Side-chain changes in a minibinder against a Bacillaceae MaoC/PaaZ domain

The target is a MaoC/PaaZ C-terminal domain-containing protein from Bacillaceae. Its site combines a helical surface with the exposed edge of a β-sheet.

Target sequence: MVKEWNELQLDEELEFVTPPIEKVQLVKYSGAAGDYHMIHHDDEVAKEVGLPGIIVHGMFSMGVLGEFVSQIVGNHGFVSDLQVRFIGMVFPGQSLTCRAKVVGKSESKKKVDFEVTAEVTSDKIASEGNVSAIYFS

Starting binder, 66 residues: SELERLIAEIKKGSSIEGDSARPTGEAAQFAITLIKWVENGMSEEDALAFLKESIKKVRAYKKANQ

Structure prediction before any mutation:
């Protein structure tokens, strides 16, 4: 999965599928992120506000997309910018299918721009956005 | 833990606008590191090392591009 600068081509698309997201991961994430909203931990509270059950944090799925690009870049650079729009809900037990498409490369800045998506099914987008990475060489 | 404390301190700088978010620079590193620690099973020690190193990279880049 790690790609050097010259191994990334415009319009190239990379894919990563997460393991099923577990409830214990949501508890750990909430503690570290300081987001204790009960819609992530209590099915009845989630249902009271109109959700079908507890949901994964939107910021969790954004982090997954950023981390995917971080894996692609490896030690050759770093993720410099991450912008994500939250579209659909993610539930415990689901996996995210992440895709990253190279949409820009700047030789002068050594910057790669990715369009990214996270899907819970082939037709259900949870999040979409852009991730930029800076390469050292 | 040190990792949790550092994440909490810099989370204050993240911007969330309606149904979207755009962490940049150091905030992006925290968002990524959280997933490495929480989802990918990276140890707290290794996640902290990753965060510290990635913060150094961000700061060096910003300084070089002032």
């Amino acid at each position: 999965m790690v790609k050097e600068w010259n191994e990334l081509q415009l319009d190239e698309e990379l894919e990563f599928v997460t393991p099923p997201i577990e409830k214990v991961q949501l508890v750990k994430y909430s503690g570290a992120a300081g987001d204790y909203h009960m819609i992530h931990h209590d099915d009845e509270v989630a249902k009271e506000v109109g959700l079908p059950g507890i949901i994964v944090h939107g910021m969790f799925s954004m982090g997954v997309l950023g981390e995917f690009v971080s894996q692609i870049v490896g030690n050759h650079g770093f993720v410099s910018d991450l912008q994500v729009r939250f579209i659909g809900m993610v539930f415990p037990g689901q996996s995210l299918t992440c895709r990253a498409k190279v949409v820009g490369k700047s030789e002068s800045k050594k910057k790669v721009d990715f369009e990214v998506t996270a899907e819970v099914t082939s037709d259900k987008i949870a999040s979409e956005g852009n991730v930029s990475a800076i390469y050292f060489s | 833990s040190e990792l949790e404390r550092l994440i909490a301190e810099i989370k204050k700088g993240s911007s969330i606008e309606g149904d979207s978010a755009r962490p940049t620079g150091e905030a992006a590193q925290f968002a990524i590191t959280l997933i490495k620690w929480v989802e990918n099973g990276m140890s707290e020690e290794d996640a902290l090392a990753f965060l510290k190193e990635s913060i150094k990279k961000v700061r060096a880049y910003k300084k070089a591009n002032q």

In the starting model, the binder's strand pairs with target L82, V84 and F86 through backbone hydrogen bonds. Its second helix lies across the target helices bearing Y29 and E67, and its third reaches target F78. All structures and binding effects here are computed, not measured, and may be mistaken.

Changes are always in the binder. Each mutant is built on and compared with the reference, the best design so far.

1. Computed for S20T: essentially unaltered binding to the target. On the binder's strand, serine rests against target R85, whereas threonine leans on target Q83, and binder D19 gains a salt bridge to R85. Both small polar side chains appear to suit this position. The starting design remains the reference.

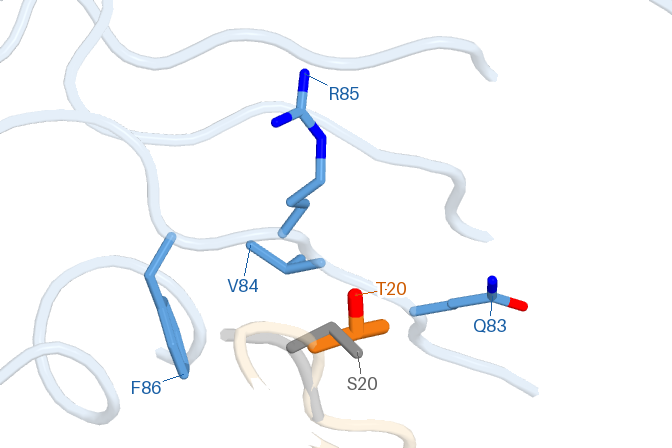
S20T near target Q83, V84, R85 and F86, with the old side chain gray, the new one orange and target residues blue. The close-ups each come from a single predicted structure, whose polar contacts are dashed; the text goes by what most predictions agree on, which may be fewer bonds.

2. With A28V in place, the target is predicted to be engaged better than by the reference. In the second helix, alanine only grazes target V79, while valine reaches both V79 and L82. Better filling of this hydrophobic spot probably outweighs the loss of backbone hydrogen bonds to target S80 and L82. This mutant becomes the reference.

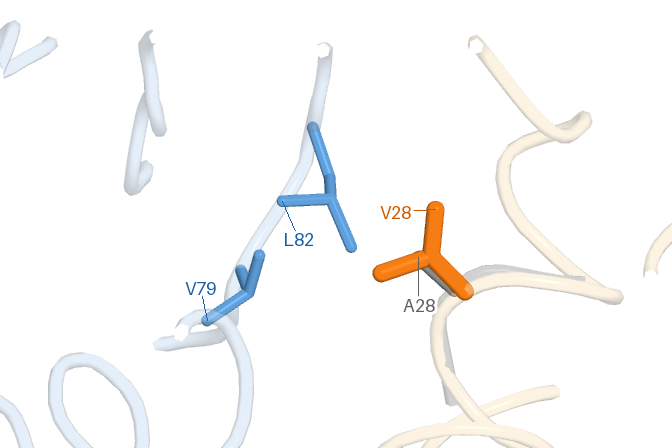
A28V beside target V79 and L82.

3. Assessed together, I32V, V38I, E39D and K57Q give a binder predicted to fall far short of the reference. In the reference, binder I32 lies against target G66, E67, S70 and V79, binder V38 against target Q25, K28 and Y29, binder E39 against target P19 and F60, and binder K57 against target F78 and F136. The mutant cannot be placed reliably, so its contacts are unknown and no single change can be blamed. The set is dropped.

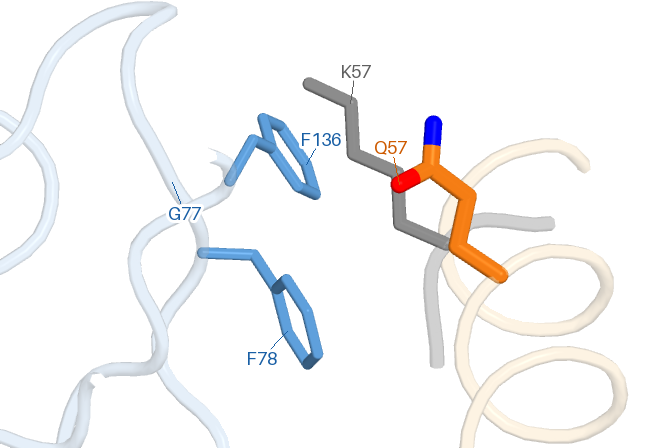
K57Q, with the mutant laid onto the earlier design's pose, near target G77, F78 and F136.

4. Applied to the reference, I7K, P23L and E39V are predicted to favor binding. In the first helix, K7 hydrogen-bonds to the backbone of target A32, which isoleucine hardly reached. Binder L23 keeps proline's contact with target M62, adds M59 and restores the backbone bond to L82, plausibly because leucine has the amide hydrogen that proline lacks. Binder V39 offers target F60 a nonpolar partner in place of an acid. The credit cannot be divided, and all three changes enter the reference.

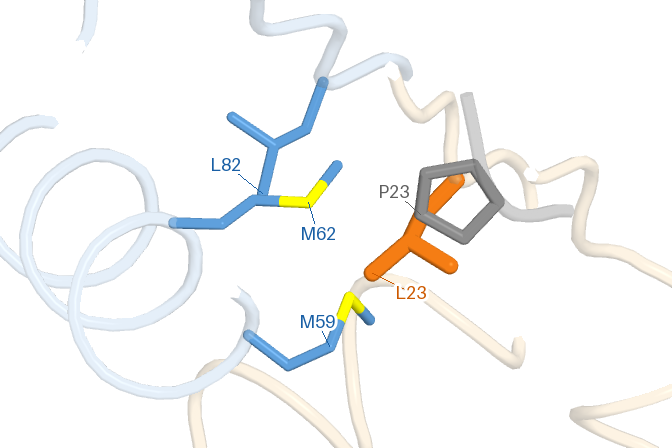
P23L beside target M59, M62 and L82.

5. The R22E mutant is expected to keep about the affinity of the reference. This strand position loses its salt bridge to target D81 but still touches target Q83. Since even a charge reversal is tolerated, the bridge probably contributes little, as is common for exposed ion pairs. The reference keeps R22.

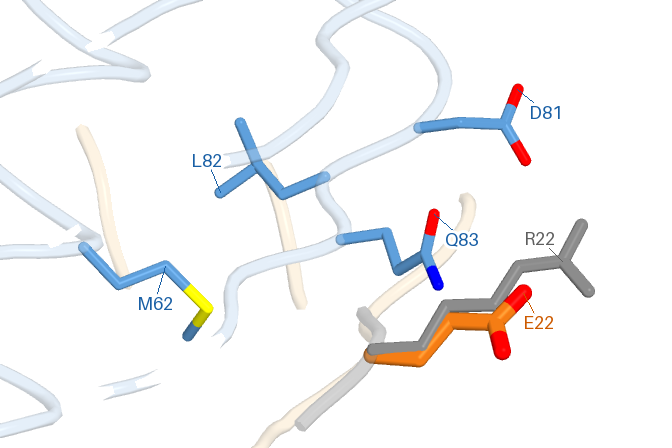
R22E near target M62, D81, L82 and Q83.

6. When A31Q is applied, modelled binding stays about as strong. Alanine in the second helix just brushes target G63. Glutamine lies against target Y29 and G63 and hydrogen-bonds to Y29 and the M59 backbone. The cost of stripping water from its amide may offset these new contacts. The reference is unchanged.

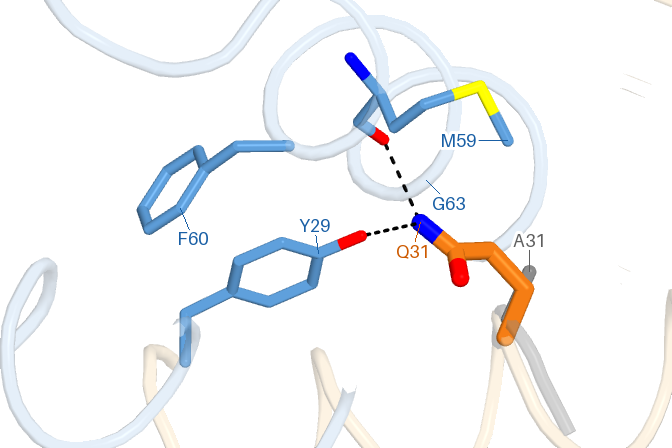
A31Q among target Y29, M59, F60 and G63.

7. Computed for K57E: much the same binding to the target. In the third helix, glutamate gives up lysine's hydrogen bond to the target G77 backbone but stays against target F78 and F136. The carbon stem common to both residues may matter more than the charge. The reference retains K57.

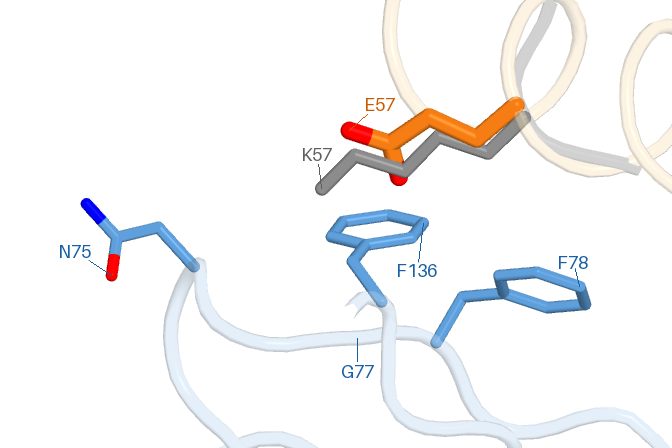
K57E near target N75, G77, F78 and F136.

8. With D19G in place, the target is predicted to be engaged about as well as by the reference. This loop residue bonds to target F86 backbone to backbone, which glycine also does, so the acidic side chain seems dispensable. The change is not carried forward.

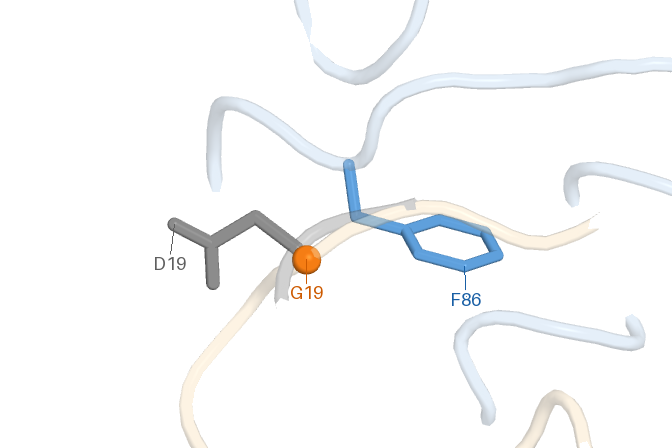
D19G beside target F86.

9. Assessed as a set, V28K, V39K and Y61V leave the binder far behind the reference in the prediction. No trustworthy complex emerges to show new contacts. Previously, binder V28 met target V79, D81 and L82, binder V39 met target F60, and binder Y61 met target F78 and I134. Putting charges at two largely hydrophobic contacts while shrinking another is a plausible cause. The reference stands.

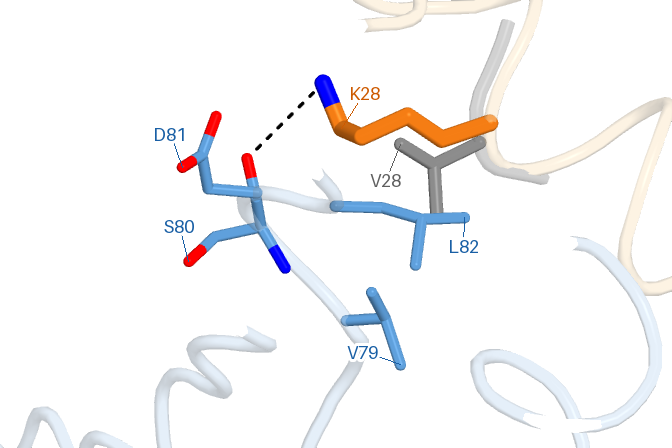
V28K near target V79, S80, D81 and L82.

10. Applied to the reference, R22P, V39I, F50S and K57R are predicted to disfavor binding. Binder P22 loses the salt bridge to target D81, and backbone bonds to target V84 and F86 disappear, suggesting that proline disturbs the strand pairing. Binder I39 still meets target F60, S50 loses phenylalanine's faint touch on target S70, and R57 keeps target F136 but leaves G77 and F78. None is retained.

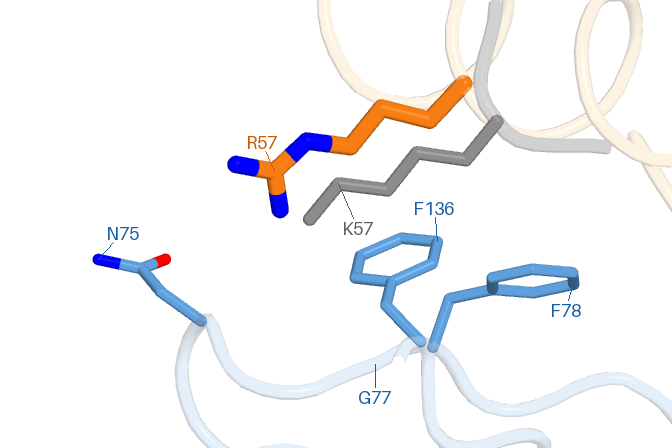
K57R near target N75, G77, F78 and F136.

11. The G25R mutant should roughly match the affinity of the reference. Glycine in this loop bonds to the target S80 backbone. Arginine also bonds there and adds a salt bridge to target D81, but binder R22 loses its own bridge to D81 and binder L23 its backbone bond to target L82. This looks like an even trade, and G25 stays.

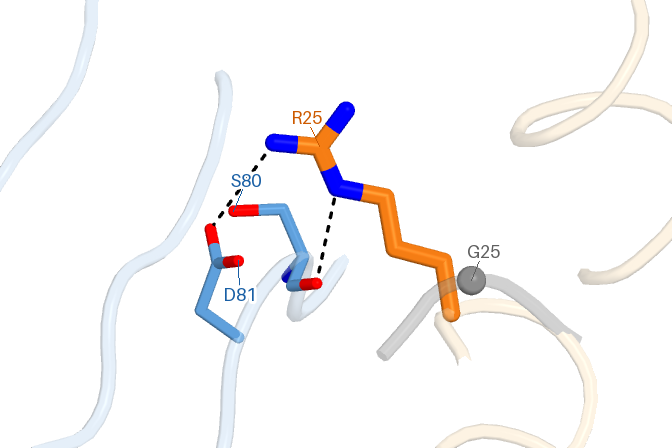
G25R beside target S80 and D81.

12. When I16K, A31Q, V38I and K52E are applied, modelled binding strengthens. Binder Q31 again bonds to target Y29 and the M59 backbone. Binder I38 keeps valine's contacts with target Q25, K28 and Y29, and its backbone now bonds to Q25. Binder positions 16 and 52 have no lasting target contact before or after, while binder K11 gains a hold on target G34. A31Q alone was neutral, so the gain seems to need at least one other change. All four join the reference.

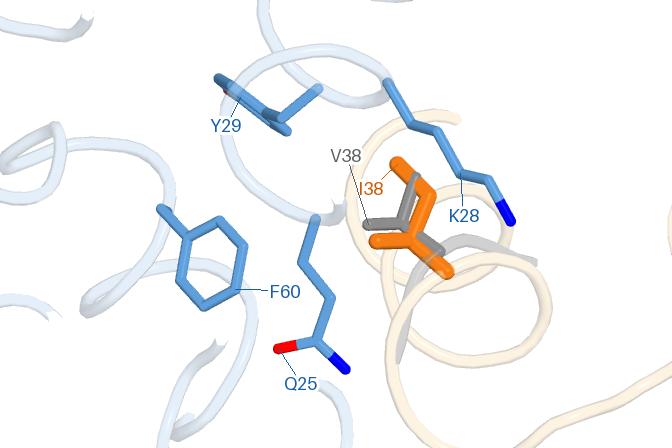
V38I near target Q25, K28, Y29 and F60.

13. Computed for A21V, R22K and I35T: weaker binding to the target. Binder V21 keeps alanine's contacts with target M59, M62, V84 and F86, while K22 lacks the bridge to target D81, a loss tolerated in R22E. Binder T35 still meets target G63, V64 and E67, adding a bond to the G63 backbone. Its smaller, more polar side chain may fill that surface less well than isoleucine, though this is not tested alone. The reference is kept.

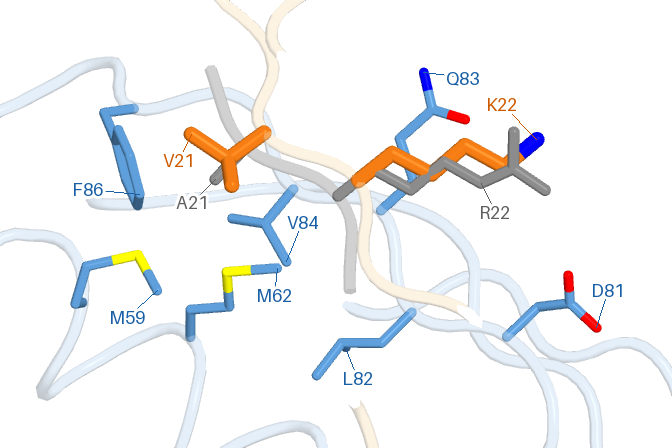
A21V and R22K near target M59, M62, D81, L82, Q83, V84 and F86.

14. With G18D, V28I, F30E and Q31K in place, the target is predicted to be engaged worse than by the reference. Binder D18 and E30 lose marginal contacts with target F86 and A32, respectively. Binder I28 spreads beyond target V79 and L82 to S80 and D81. Binder K31 keeps the bond to target Y29 but loses the one to the M59 backbone, and may bring a charge into a sheltered spot. These changes are discarded.

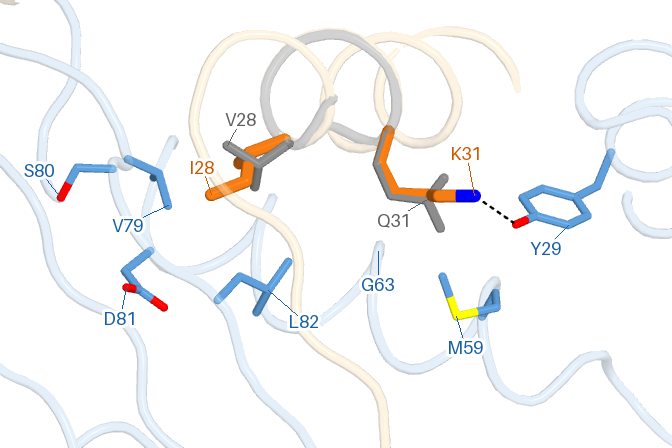
Q31K and V28I near target Y29, M59, G63, V79, S80, D81 and L82.

15. Assessed together, L23F, T24N, V28Y and F30L yield a binder predicted to underperform the reference by a wide margin. Binder F23 keeps leucine's contacts, and Y28 extends from target V79 and L82 to S80 and D81. Binder N24 loosens from target D81, and L30 loses a slight touch on target A32. The contacts do not explain so large a drop, although two new aromatic rings could crowd the sheet edge. The reference holds.

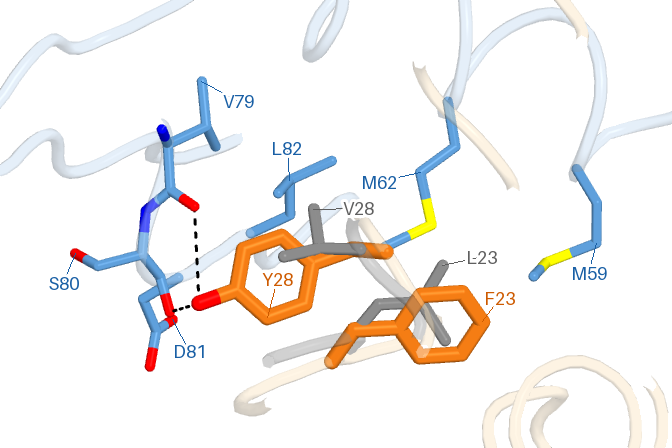
L23F and V28Y near target M59, M62, V79, S80, D81 and L82.

16. Applied to the reference, S20V, A21I, L23F and V39Q are predicted to disfavor binding strongly. Binder V20 settles against target Q83 and R85, where serine sat loosely. Binder I21 and F23 keep their predecessors' partners, including target M59 and M62. Binder Q39 stays on target F60 and adds Q25 and a bond to the P19 backbone. Binder K11 lets go of target G34, but the contacts otherwise reveal little, and excess bulk against the methionines is one possibility. Nothing is adopted.

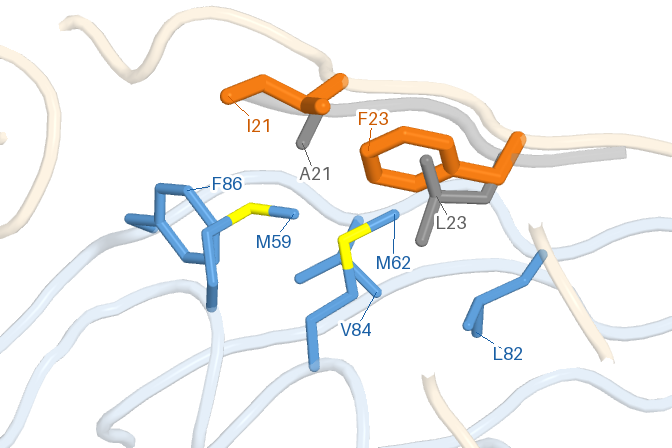
A21I and L23F near target M59, M62, L82, V84 and F86.

17. The K11R, S14D and R22L mutant is expected to lose affinity for the target. In the first helix, arginine only skims target A33 and G34, giving up lysine's bond to the G34 backbone. Binder D14 presses an acid against nonpolar target M59, which serine scarcely touched. Binder L22 keeps target Q83 but not the D81 bridge. Given the neutral R22E, the first two changes seem likelier causes. The reference is unchanged.

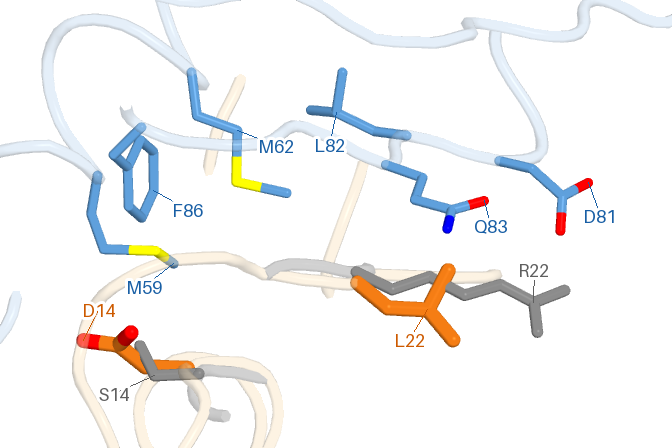
R22L and S14D near target M59, M62, D81, L82, Q83 and F86.

18. When Q31K, L34F, K36Y and V39I are applied, modelled binding weakens sharply. Binder K31 again loses the bond to the target M59 backbone. Binder F34 touches only target A32, where leucine also reached Y29 and A33. Binder Y36 stays against target E67 but gives up the salt bridge and a hydrogen bond to target S70, and binder I39 slips off target F60. The second helix probably fits less well along its length, and the set is dropped.

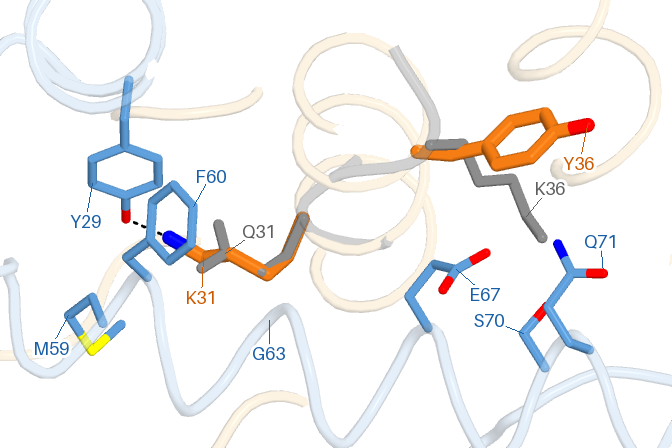
Q31K and K36Y near target Y29, M59, F60, G63, E67, S70 and Q71.

The best design overall is mutant 12, which carries I7K, I16K, P23L, A28V, A31Q, V38I, E39V and K52E. It is predicted to bind far better than the starting design, with a confidently modelled interface.

Final sequence: SELERLKAEIKKGSSKEGDSARLTGEAVQFQITLIKWIVNGMSEEDALAFLEESIKKVRAYKKANQ

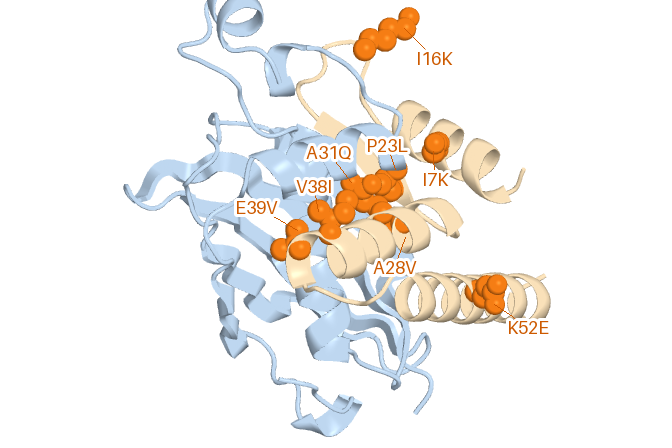
The whole final complex, with the target pale blue, the binder pale orange and side chains that differ from the start as orange spheres.

For this target, the predictions favor a binder that pairs its backbone with target L82, V84 and F86 and covers the neighboring hydrophobic surface with modest side chains. Binder A21 and L23 lie against target M59 and M62, and binder V28, the only improvement shown in isolation, fits target V79 and L82. The helical surface is served by aliphatic residues at binder positions 32, 34, 35, 38 and 39, a neutral amide at 31 facing target Y29, and K36 and N40 pairing with target E67. Binder K7 and K11 reach target A32 to G34, while V58 and Y61 cover target F78.

Single changes at binder positions 19, 20, 22, 25 and 57 suggest latitude there, and extra salt bridges bring no predicted gain. The predictions argue against proline in the pairing strand, larger residues at binder positions 21, 23 and 34, anything larger than valine at 28, and lysine at 28, 31 or 39. Those cautions come from combined changes, so each is an inference.